# Reviewing a nanobody against the ribonuclease P protein

The target is the ribonuclease P protein component from Lentisphaerota.

Target sequence: MGRDPVQFGKATLKKEEKLCLHSEFDYVRCSGREFPGRLMLMVVAESPNPSGGIPRFGVICSRRFSGKAVIRNRARRLIKESFRLIKNNIRPCNVLFITRKALLGKKLLDVQKEMMYLLAKANFWIKND

Starting nanobody, numbered sequentially along the chain: QVQLQESGGGLVQAGGSLRLSCAASGITISDYAVAWYRQTPGKQRERIAIITTEGRINYVDSVKGRFTISRDDAKNTMYLQMNSLIPEDTAVYYCNLGSFSEDDEDSFWGRGTQVTVSS

Backbone model:
Amino acid sequence: MGRDPVQFGKATLKKEEKLCLHSEFDYVRCSGREFPGRLMLMVVAESPNPSGGIPRFGVICSRRFSGKAVIRNRARRLIKESFRLIKNNIRPCNVLFITRKALLGKKLLDVQKEMMYLLAKANFWIKND
Amino acid sequence: QVQLQESGGGLVQAGGSLRLSCAASGITISDYAVAWYRQTPGKQRERIAIITTEGRINYVDSVKGRFTISRDDAKNTMYLQMNSLIPEDTAVYYCNLGSFSEDDEDSFWGRGTQVTVSS
């Protein structure tokens, strides 16, 4: 019961909420601050276009995490779903999540909890009162 | 086989300058962001400077105005000019080539070079 993932508001994920261009990844790499976690490394930058006003994310899941595509795709899906469920409590930003080996075998709640912790540590988490 | 070979480290008096160089072989640096990291004993390696393929540059606050990163893609070499050195700059310095993409991250590291700043 208290172990289920938490959904904050409307959780439909839109295409514009995903980073996909090389230049977008390079921007976050260059301008972002790194927040290492056990399951993932988070790199977060202020939005380069403040008129956008939404949190945008990308996932990096390389062969160093796993050589098996099925396992990599599951990890990407866990990160995407965690972001989708919490995005309404994230201030506008561009953020990258790089998977680490400890994420293997973890579940959505595990990933969501760490993602929320890292975003709060970076001052991008919006607390509901 | 990719190799990054660093040079220019050593011992220097406070207030002095050093220029670190990093020559790449087995890879063309023009496709990568160039970064310099440093590490002191007992601490995590930190990125202090980066220059992207598009020329965007960023520094951590502790080195802004004193250090200058550059790249010479024609010579396949990257540099870190370090001026006004202080004892707190004492560390092992690493060059790094990196590229982020949705499906991959490429990362190549030099062996590191010691910089020691005496008071």

However plausible, all structures and binding effects here are computed, not measured.

## Trial 1: E54L

The binder's E54, in CDR2, only grazes target S23. The predicted verdict on E54L is an improved binder. Leucine rests against the target helix at H22, S23 and D26. The binder's T52 and R56 gain bonds to D26, and its T53 to H22, although its N96 loses one to target R29. Removing a negative charge near D26 probably lets the loop settle. The substitution is kept.

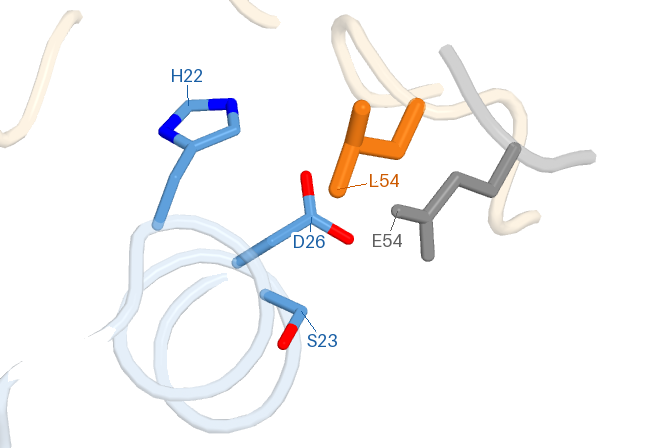
E54L beside target H22, S23 and D26, with the old side chain gray, the new one orange and target residues blue. Each close-up shows one of several predicted models, with close polar atoms joined by dashes; the text goes by what most predictions agree on, which may be fewer bonds.

## Trial 2: G98N, E102P and E105Y

In CDR3, G98 brushes target R29, E102 pairs backbones with target C61, and E105 lies against target I60. When it comes to this trio, predicted binding gets much better. Asparagine hydrogen-bonds to R29, proline keeps the backbone bond and meets target F25, and tyrosine covers target L41 and I98. Trading acids for rings plausibly suits this hydrophobic surface, but no substitution can be credited alone. All three carry forward.

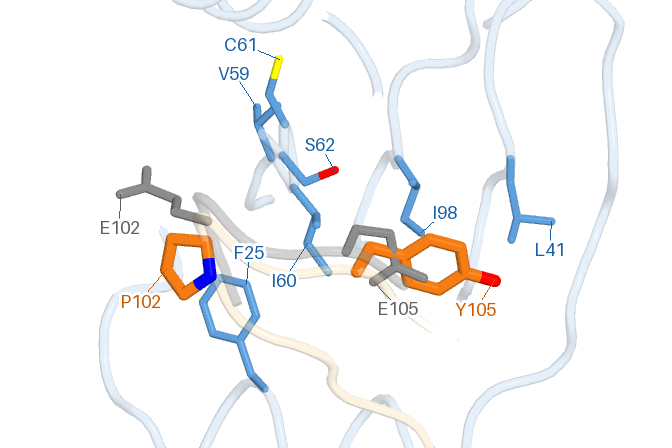
E105Y and E102P with target F25, L41, I60, C61 and I98.

## Trial 3: T53K, N98V and D106E

The binder's T53 hydrogen-bonds to target H22 and D26, its N98 bonds to target R29, and its D106, in CDR3, forms a salt bridge with target R64. The prediction marks this variant as probably a worse binder. The new side chains stay near their partners but make none of those bonds, which may explain the decline. None is kept.

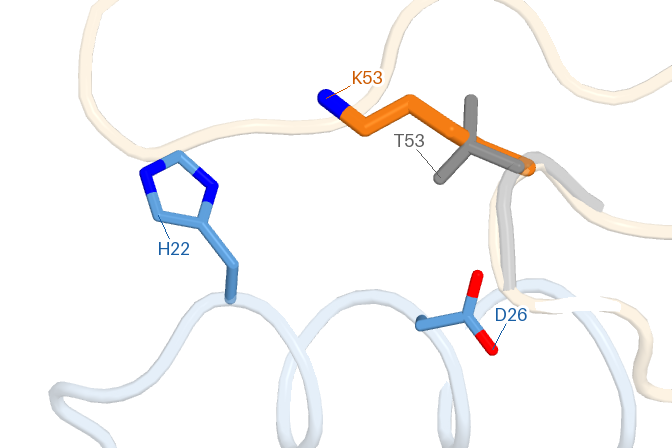
T53K beside target H22 and D26.

## Trial 4: T53P, N98F and S101T

The binder's T53 and N98 start with those same hydrogen bonds, while S101 in CDR3 skims target F25 and I60. If these substitutions go ahead, the best design so far is expected to remain much the better binder. Threonine reaches target H22 and phenylalanine leans on target R29, but both 53 and 98 lose their hydrogen bonds. Proline may also distort CDR2. The set is dropped.

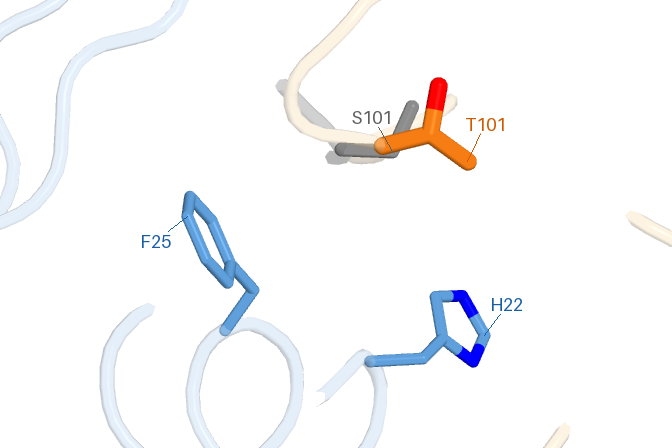
S101T beside target H22 and F25.

## Trial 5: L54F

The binder's L54 sits against target H22, S23 and D26, with a backbone hydrogen bond to D26. Following L54F, predicted binding is reduced. Phenylalanine touches the same residues, but the backbone bond goes, as does the bond from binder T53 to H22. The larger ring probably shifts the loop. Leucine stays.

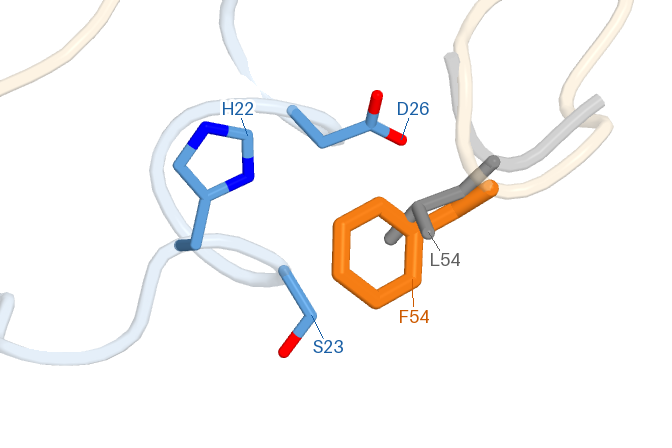
L54F beside target H22, S23 and D26.

## Trial 6: A33S

A33, in CDR1, has no consistent target contact. The computed verdict on A33S is a roughly equivalent binder. Serine just reaches target R29. Binder T53 loses its bond to target H22 at no evident cost, suggesting that this bond matters little. Alanine is retained.

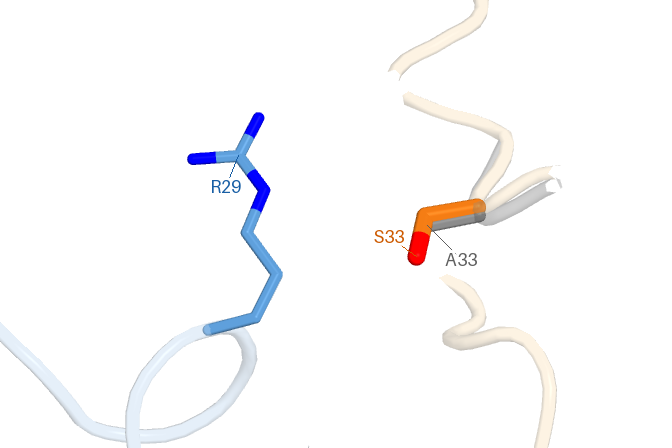
A33S beside target R29.

## Trial 7: T52H

T52, in CDR2, hydrogen-bonds to target D26 and fits against both D26 and C30. With histidine here, predicted binding gets much worse. The variant has no reliable placement on the target, so its contacts cannot be read. The ring may be too large for the space. Threonine stays.

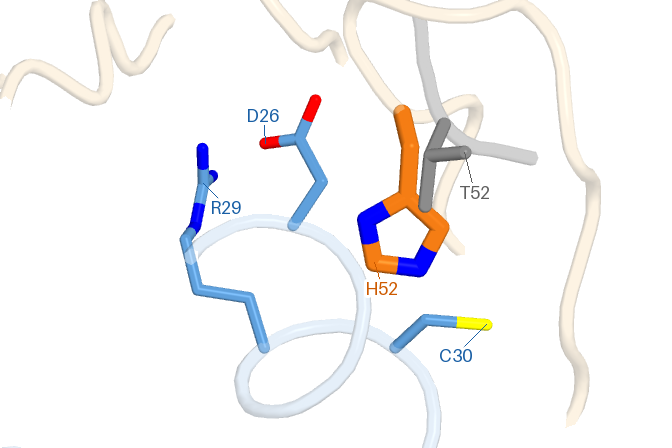
T52H with target D26, R29 and C30.

## Trial 8: R56W

R56, in CDR2, forms a salt bridge with target D26 and lies along target Y27 and C30. R56W is modelled as probably a far worse binder. Tryptophan touches all three but cannot pair charges, and the binder's T52 and L54 also lose their bonds to D26. The salt bridge seems to support the surrounding network. Arginine remains.

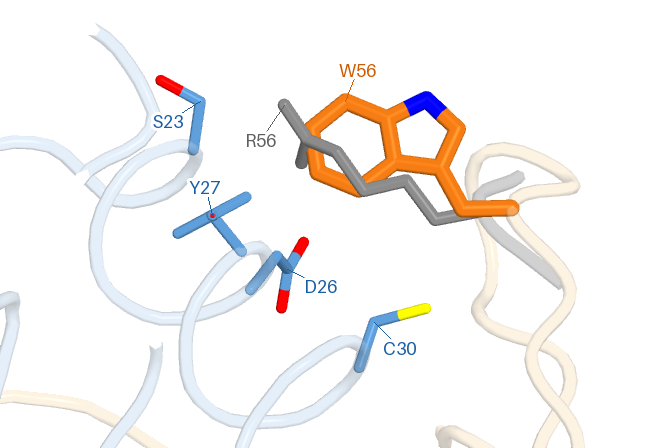
R56W with target S23, D26, Y27 and C30.

## Trial 9: T52N, T53A and D104S

The binder's T52 and T53 both hydrogen-bond to target D26, while D104 in CDR3 lightly contacts target I60 and S62. If this set goes ahead, the best design so far is predicted to stay the better binder. Asparagine preserves its D26 bond and serine stays peripheral, but alanine loses contact, and binder L54 no longer rests on target H22 and S23. A looser CDR2 is a plausible cause. None carries forward.

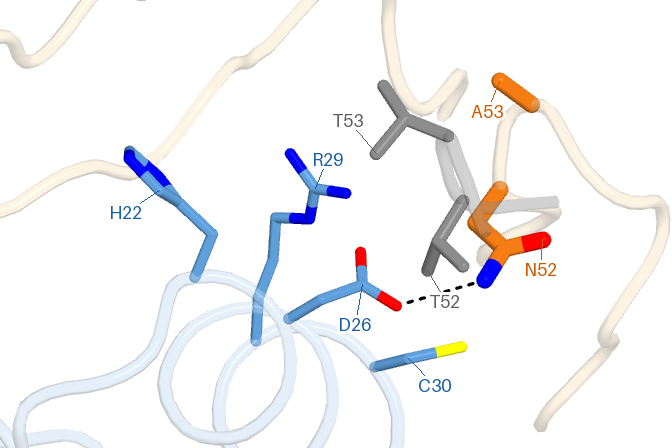
T52N and T53A with target H22, D26, R29 and C30.

## Trial 10: N58L

N58, in CDR2, hydrogen-bonds to the backbone of target C30. Following N58L, computed binding is greatly reduced, and no dependable complex emerges. Leucine is similar in size but its side chain cannot hydrogen-bond, so the amide probably serves as an anchor. Asparagine stays.

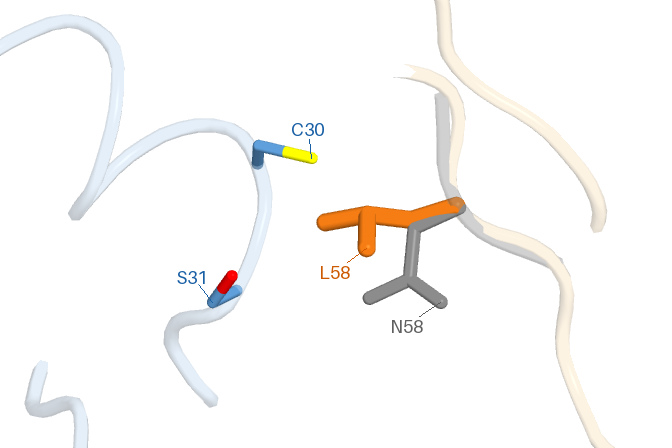
N58L, laid onto the earlier design's pose, beside target C30 and S31.

## Trial 11: L54D

The binder's L54 covers target H22, S23 and D26. The predicted verdict on L54D is a severely impaired binder. Aspartate makes no lasting contact, and binder T52 lets go of D26. Repulsion from D26 is a likely reason, consistent with the original glutamate also trailing leucine. The substitution is dropped.

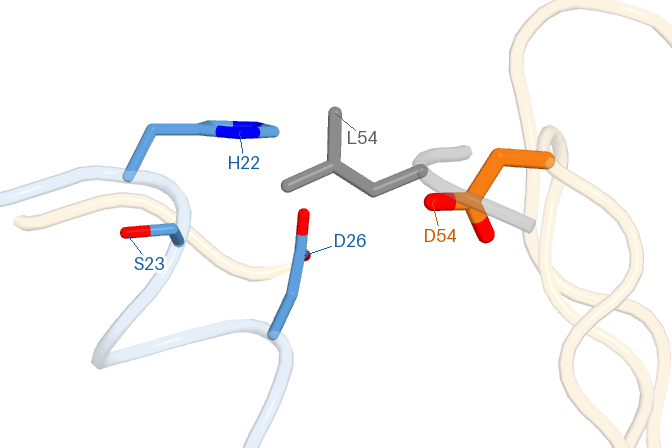
L54D beside target H22, S23 and D26.

## Trial 12: I50L

I50, in CDR2, presses against target R29 and C30. When it comes to I50L, modelled binding gets worse. Leucine meets the same residues, but binder T52 loses its contact with C30, and binder L54 its backbone bond to target D26. Moving the side chain's branch point may nudge these neighbours out of place. Isoleucine stays.

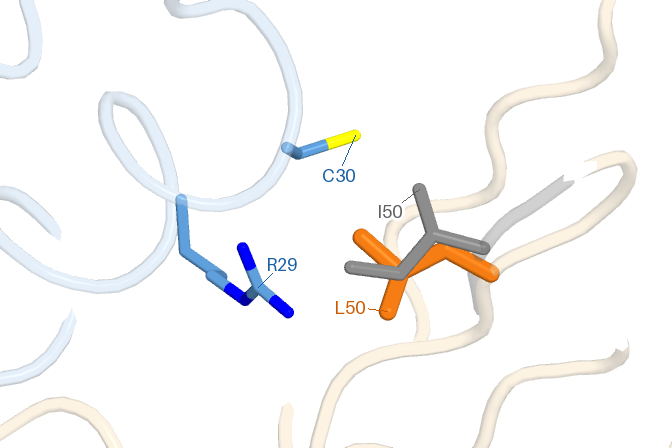
I50L beside target R29 and C30.

## Trial 13: R56I

The binder's R56 spans target D26, Y27 and C30. The prediction marks R56I as probably a much worse binder. Isoleucine reaches only C30, and binder T52 disengages from D26. As with tryptophan, hydrophobic contact appears unable to replace the charge pair. Arginine is retained.

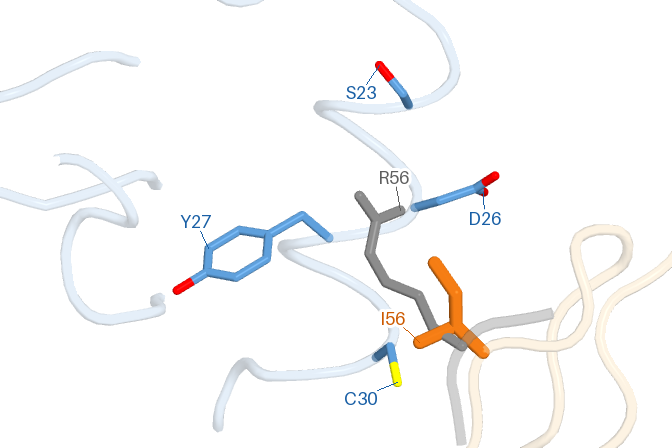
R56I with target S23, D26, Y27 and C30.

## Trial 14: S99L

S99, in CDR3, makes no stable contact with the target. If S99L goes ahead, the best design so far is expected to be outperformed. Leucine makes no stable contact either. Elsewhere, binder A33 meets target R29 and binder D104 bonds to the backbone of target R63, while the binder's P102 and D103 lose their bonds to target C61 and R76, respectively. These mixed changes do not explain the gain, which might come from the loop's shape. S99L carries forward.

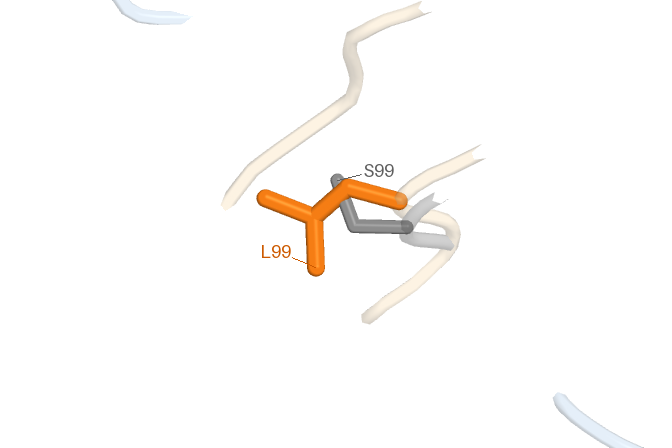
S99L, with no target residue close enough to be drawn.

## Trial 15: N58Y, N98L and Y105E

The binder's N58 and N98 hydrogen-bond to target C30 and R29, respectively, and its Y105 covers target L41 and I98. Following these substitutions, predicted binding falls sharply, leaving the binder's position uncertain. Removing both amides and putting a charge beside hydrophobic residues could each contribute. The set is dropped.

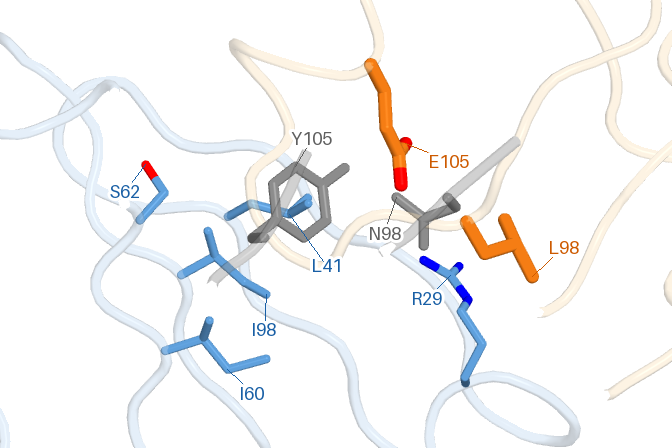
Y105E and N98L, laid onto the earlier design's pose, with target R29, L41, I60, S62 and I98.

## Trial 16: I50L, R56T and S101G

The binder's I50 rests on target R29 and C30, its R56 pairs with target D26, and its S101 skims target H22, F25 and I60. The computed verdict is a greatly impaired binder, with no trustworthy arrangement on the target. The single substitutions at 50 and 56 suggest that both positions contribute, while glycine's role is unknown. None is kept.

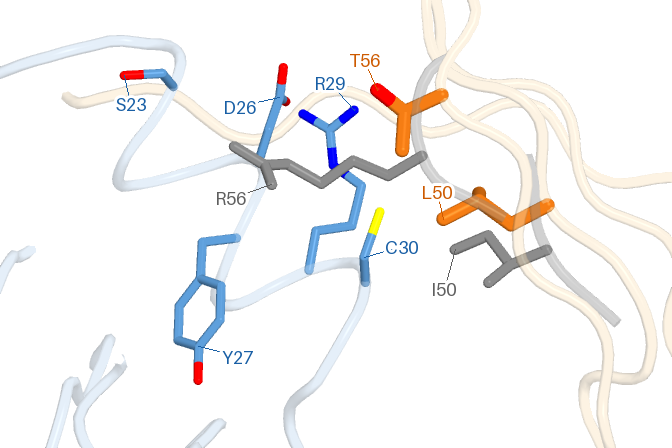
R56T and I50L with target S23, D26, Y27, R29 and C30.

## Trial 17: A33V, R56H and F100G

The binder's A33 touches target R29, and its R56 pairs with target D26. F100, in CDR3, nestles among target F25, V28, R29, V43, I60, L96 and I98. This variant is modelled as probably a far worse binder and cannot be placed reliably. Glycine would leave the hydrophobic pocket empty, but that effect cannot be separated from the other two substitutions. All are dropped.

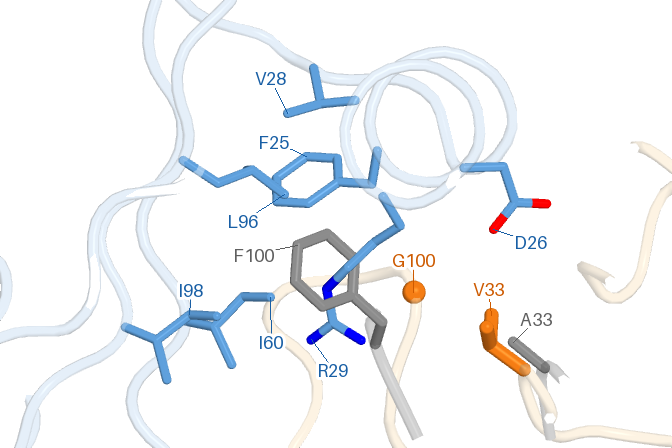
F100G and A33V with target F25, V28, R29, I60, L96 and I98.

## The resulting design

The best design overall combines E54L, G98N, S99L, E102P and E105Y. It is predicted to bind far better than the starting nanobody, with a confidently modelled interface.

Final sequence: QVQLQESGGGLVQAGGSLRLSCAASGITISDYAVAWYRQTPGKQRERIAIITTLGRINYVDSVKGRFTISRDDAKNTMYLQMNSLIPEDTAVYYCNLNLFSPDDYDSFWGRGTQVTVSS

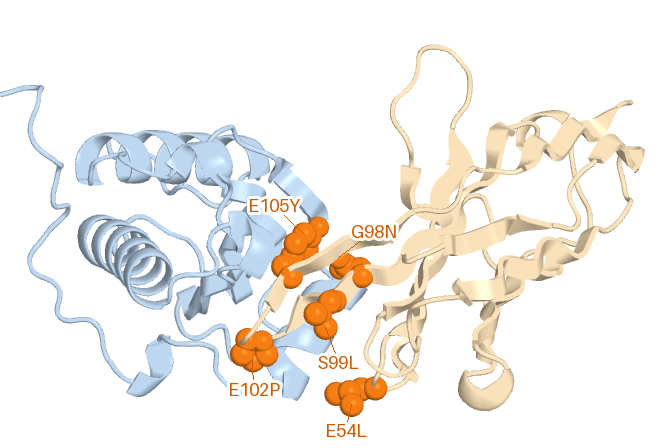
The final complex, with the target pale blue, the binder pale orange and side chains that differ from the start as orange spheres.

## What this target wants

The predictions favor a close CDR2 fit on the target helix around D26 and C30. On the binder, that means arginine at 56 for the salt bridge, threonines at 52 and 53 for hydrogen bonds, asparagine at 58 for the target backbone, isoleucine at 50 and leucine at 54.

In CDR3, they favor rings against the target's hydrophobic surface, from the binder's F100, P102 and Y105, with its N98 bonding to target R29 and its D106 pairing with target R64. None of these is tested alone. Leucine at 99 is also favored, apparently indirectly.

They argue against an acid or a larger ring at binder position 54, bulk at 52, altered branching at 50, and hydrophobic replacements at 56 or 58.